# Fitting a helical minibinder to L-fuculose phosphate aldolase

The surface this binder covers on L-fuculose phosphate aldolase from Caldisericota has two parts. One is a helix near the end of the chain, offering leucines and a glutamate, with a phenylalanine just beyond it. The other is a group of loops rich in asparagine and aspartate. Nothing here is measured in an experiment: structures and binding effects alike are computational predictions.

Target sequence: MKRQIKEDIAAIGRRLYEHQLNGSYGGNFSVREEEFIYITPSGVPKDELDYSDILVIDFSGNVVEGEGKPSSEILFHIKIYKVRPDVNAIIHAHPPYATGFAIANSSIPNNVHEESTLILGDVPVIPYEITSSKELAENIGKAIQDHNALLLANHGALTVGDTLERAFRRMEELENLCKMLTVANLLGGAKPIPQDKLENLLTLSLTLHF

Starting binder: MSLVEKRLEELRPKVKIAVRILASQLISSRRMSLKEDGVDVDDPEVAAMLEEEKKEIKEKHMAIAAKRLQ

The binder has 70 residues, and every residue named with a higher number belongs to the target. Its first helix makes most of the contacts, with support from the second. Each mutant carries one or more swaps and is compared with the parent, the best design up to that point.

## The early turns of the first helix

V19E puts a glutamate in place of a valine that grazes the target's L206. Set against the parent, the mutant's predicted affinity comes out behind, and the swap is dropped. E19 finds no lasting partner, and the binder's L11 and A18 lose contact with F210. A charge next to a leucine probably gives up favorable contact with water for little in return.

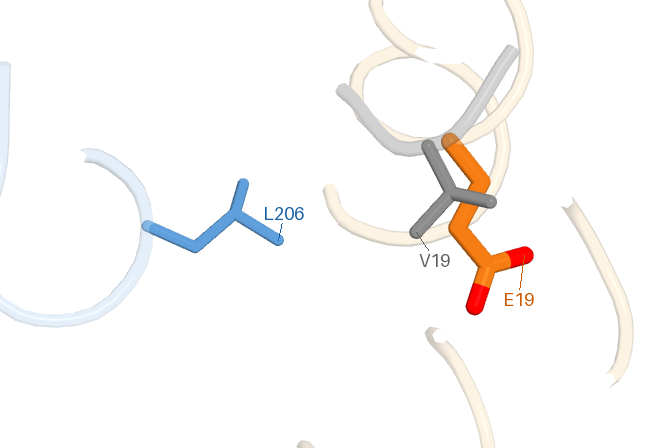
V19E beside the target's L206, with the old side chain gray, the new one orange and the target residue blue. Each close-up shows one of several predicted models, with close polar atoms joined by dashes; only those that persist from model to model count as bonds in the text.

P13I replaces a proline that has no stable contact with the target. Benchmarked against the parent, this mutant ranks higher for predicted binding and becomes the new parent. I13 only brushes P85, so contacts explain little. Proline disrupts helical hydrogen bonding, and removing it may steady the first helix.

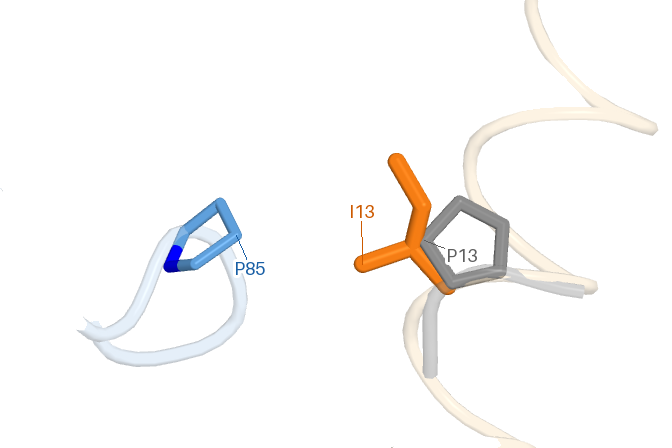
P13I with the target's P85.

## The middle of the first helix

L22I and S28A come together. L22 rests against L202 and L206, while S28 touches D122 and hydrogen bonds to it. The pair is predicted to make the binder more potent than the parent, and both swaps are kept. I22 meets the same leucines, and A28 stays against D122 without the hydrogen bond. The binder's V19 now settles onto L206, and its H61 shifts a hydrogen bond from E199 to T203 while leaning on E199. The fit along the target helix may be snugger, though neither swap can take sole credit.

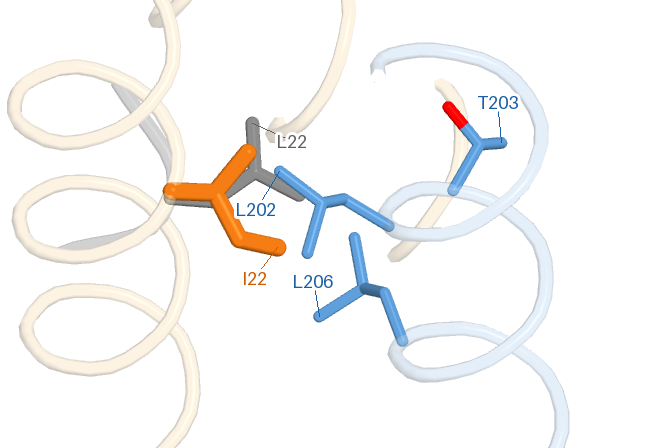
L22I among the target's L202, T203 and L206.

Q25Y replaces a glutamine that hydrogen bonds to the backbones of N110 and T117 and lies against G121 and L202. Computed affinity sinks far below the parent's, so glutamine stays. Tyrosine keeps the N110 backbone bond, still bonds to T117 and spreads onto D122 and L198. However, the binder's I21 loses H147, and S29 no longer nestles against N111. The ring may be too bulky here, gaining contacts at its neighbors' expense.

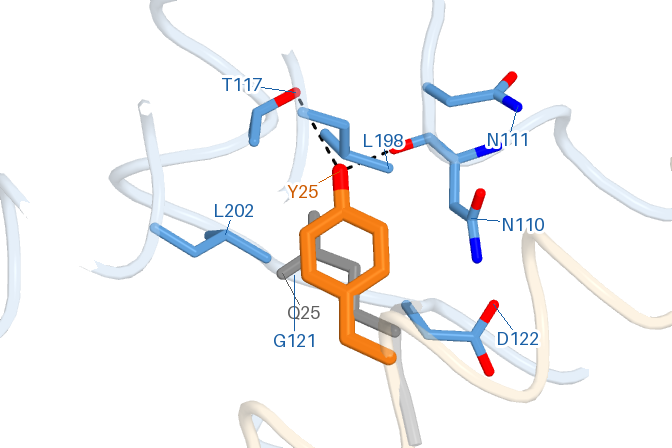
Q25Y with the target's N110, T117, G121, D122, L198 and L202.

I21V shortens a side chain touching D146 and H147, while R68H, on the second helix, replaces an arginine that lies against T207 and bonds to its backbone. The mutant is modelled as about as good a binder as the parent, which is retained. V21 keeps D146 but loses H147, and H68 keeps the T207 contacts while adding a bond to the F210 backbone. These changes may be minor, or may cancel.

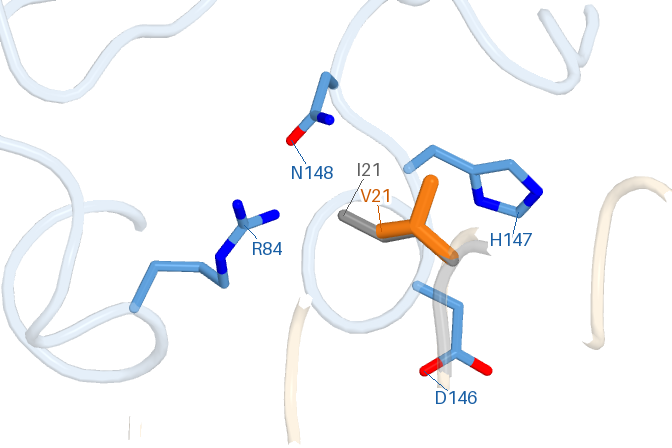
I21V near the target's R84, D146, H147 and N148.

V15A trims a valine resting on F210, and S24A removes the hydroxyl from a serine that, in this parent, only skims D122, D146 and H147. Predicted affinity comes out ahead of the parent's, and both swaps carry forward. The alanines keep much the same contacts, while the binder's L11 eases away from F210 and M32 from P109. Contacts don't explain the gain, but alanine's strong preference for helices might.

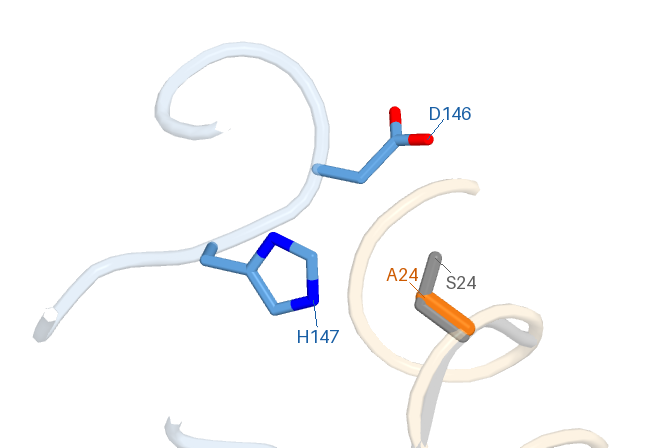
S24A beside the target's D146 and H147.

I21M changes the isoleucine lying on D146, and I64V shortens a second-helix residue in light contact with T203, L206 and T207. The mutant ranks below the parent for computed binding and is set aside. M21 reaches H147 and N148 as well as D146, and V64 sits on L206, but the binder's I17 loses P85. A flexible methionine may cost more to hold still than its reach repays, although V64 could also be responsible.

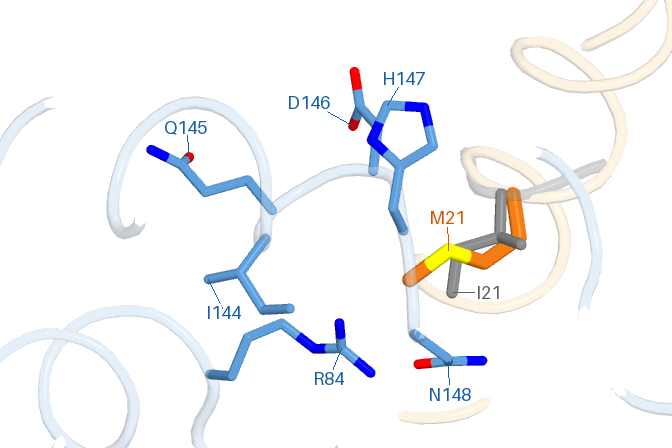
I21M with the target's R84 and the stretch from I144 to N148.

## Around the target's N111 and Q195

I22L restores the original leucine against L202 and L206, and S29T adds a methyl group to a serine that hydrogen bonds to N111 and Q195. Together they are expected to leave the binder far less potent than the parent, and neither is kept. L22 touches the same leucines, while H61 moves its hydrogen bond back from T203 to E199. T29 keeps the Q195 bond and presses against N111 and L198, but loses the N111 bond. Crowding at 29 is plausible, though the reversal at 22 may contribute.

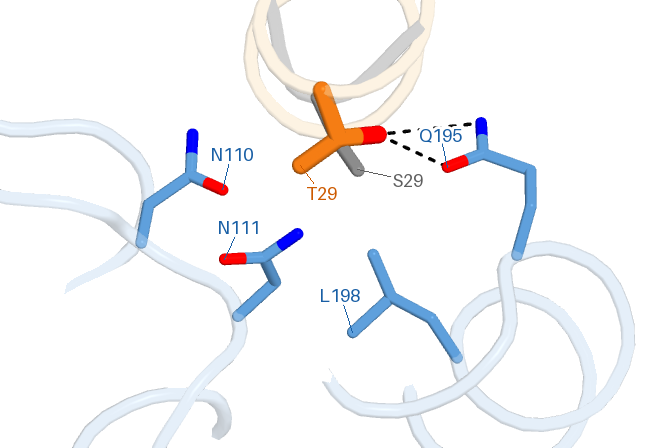
S29T among the target's N110, N111, Q195 and L198.

S29H replaces the same serine, and R68A removes an arginine that bonds to the T207 backbone and leans on F210. Predicted affinity falls far below that of the parent, which stays. H29 preserves the bonds to N111 and Q195, adds one to the I193 backbone and touches L198. A68 keeps F210 but loses the T207 bond. That loss may matter, or the histidine ring may be too large for a site that suits serine.

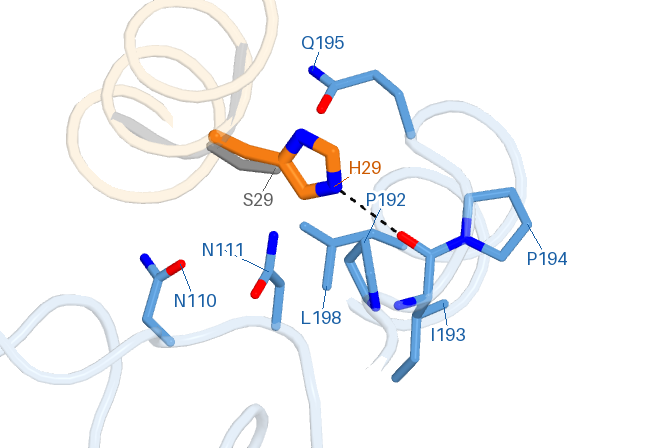
S29H with the target's N111, I193, Q195 and L198.

L11H and R30K alter opposite edges of the interface, where L11 grazes F210 and R30 grazes Q195. The mutant is predicted to be a worse binder than the parent and is discarded. H11 has no persistent target contact, and K30 remains just within reach of Q195. Such small contact changes explain little, though histidine may support the helix less well than leucine.

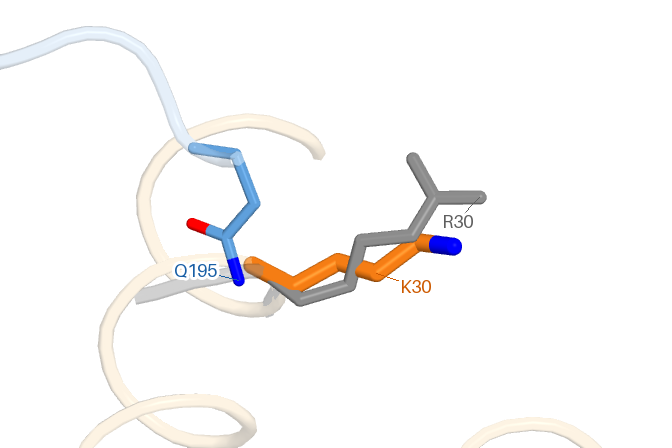
R30K beside the target's Q195.

## Across the target helix and the D146 loop

L26T replaces a leucine that nestles against L198, E199 and L202 and whose backbone hydrogen bonds to Q195. Its computed affinity comes out far behind the parent's, so leucine stays. T26 manages only a glancing contact with L202. The binder also loses the K60 salt bridge to E199, H61's contact with E199 and K14's with F210. Threonine seems too short and polar to cover this patch.

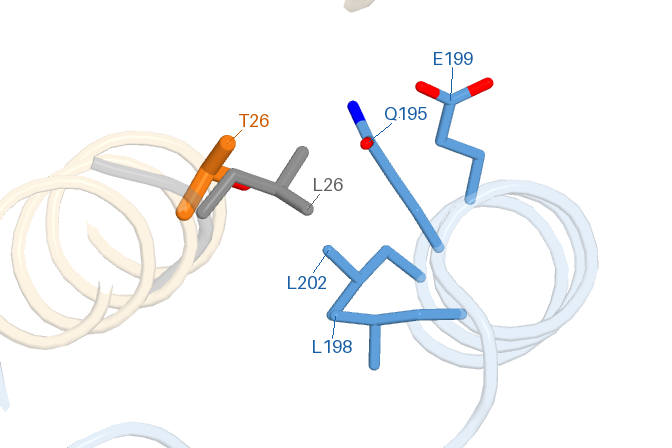
L26T facing the target's Q195, L198, E199 and L202.

I21V now appears alone, shortening the isoleucine that rests on D146. It ranks about level with the parent for predicted binding and is not adopted. V21 still touches D146, and the binder's K14 gains a salt bridge to D162 with no evident net benefit. Isoleucine's extra carbon appears dispensable.

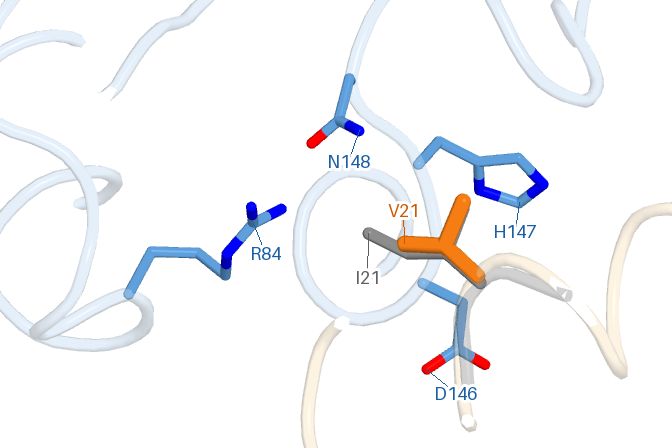
I21V with the target's R84, D146, H147 and N148.

A15I and A24K enlarge two alanines, the first resting on F210 and the second skimming D122, D146 and H147. The pair is predicted to make the binder less potent than the parent, so the alanines remain. I15 keeps F210, which regains the binder's L11 but loses R68, and K24 lies along D146 and H147 without a salt bridge. One or both positions may favor a small, helix-forming residue over added bulk.

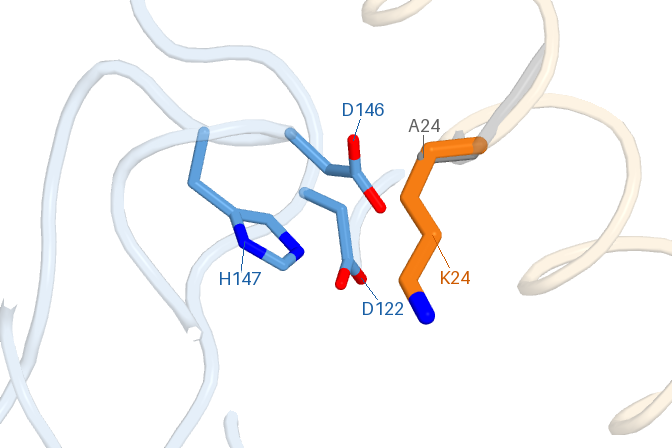
A24K near the target's D122, D146 and H147.

L26K puts a positive charge in place of the leucine covering L198, E199 and L202. Modelled affinity drops far below the parent's, and the swap is rejected. K26 forms a salt bridge with E199 and still touches L202, but loses L198 and the backbone bond to Q195. The binder's I22 also slips off L202, and A18 off F210. Taken with the threonine mutant, this suggests that position 26 needs hydrophobic bulk, which a salt bridge does not replace.

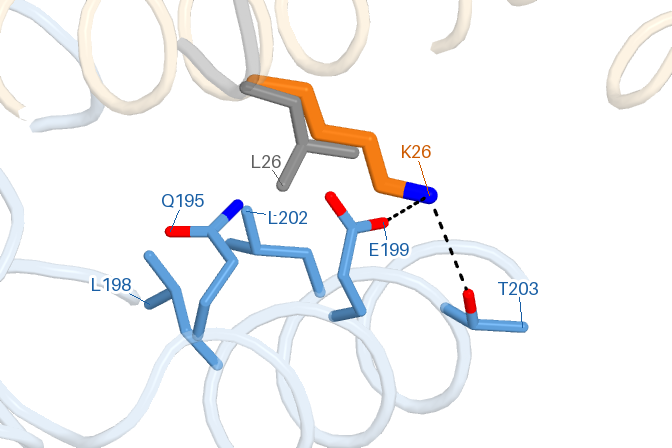
L26K facing the target's Q195, L198, E199, L202 and T203.

A15S adds a hydroxyl next to F210, and R20L replaces an arginine that forms a salt bridge with D146 and bonds to the Q145 backbone. The mutant is expected to be a worse binder than the parent and is not kept. L20 touches D146 but makes neither polar link, and the binder's S15, K14 and A18 all lose their hold on F210. Either loss could account for the result.

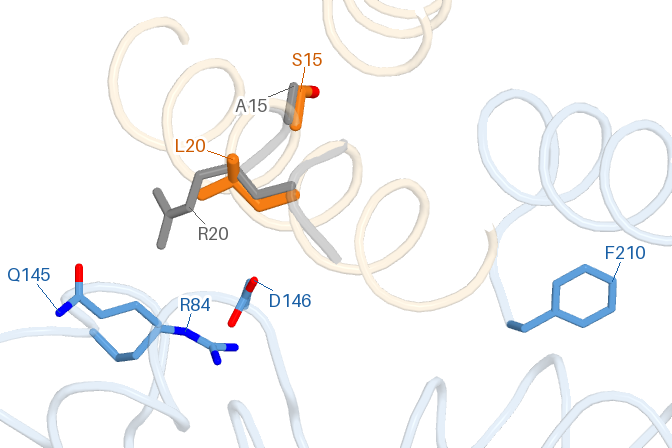
R20L and A15S with the target's R84, Q145, D146 and F210.

## The whole interface

The best design carries P13I, V15A, L22I, S24A and S28A. It ranks far above the start for predicted binding, and its interface is modelled with confidence.

Final binder: MSLVEKRLEELRIKAKIAVRIIAAQLIASRRMSLKEDGVDVDDPEVAAMLEEEKKEIKEKHMAIAAKRLQ

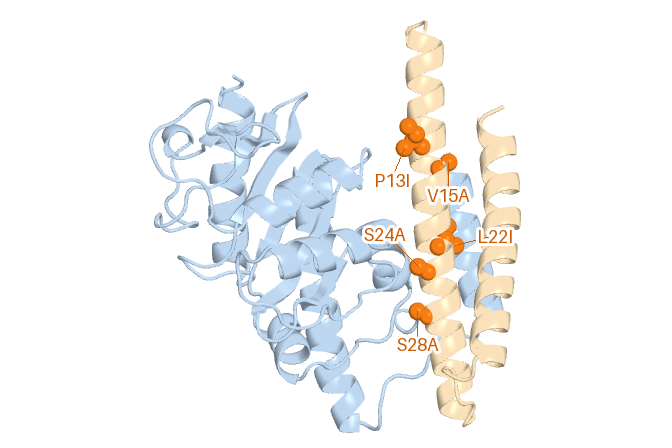
The final complex, with the target pale blue, the binder pale orange and the side chains that differ from the start as orange spheres.

Along the target helix, the predictions favor hydrophobic binder residues: above all leucine at 26 against L198 and L202, with I22 and V19 continuing toward L206. K60 and H61 flank this patch at E199 and T203, while K14, A15, A18 and R68 gather around F210.

At the loops, they favor glutamine at 25 for the N110 and T117 backbones and, on the less direct evidence of paired swaps, serine at 29 for N111 and Q195 and arginine at 20 for D146. Isoleucine and valine serve about equally at 21. Isoleucine is preferred to proline at 13, and alanines at 15, 24 and 28 accompany predicted gains, though none is tested alone.

The predictions argue against glutamate at 19, polar or charged replacements at 26, an aromatic ring at 25 and probably anything larger than serine at 29. On this surface, a bigger side chain that touches more of the loops is often part of a design predicted to bind less well.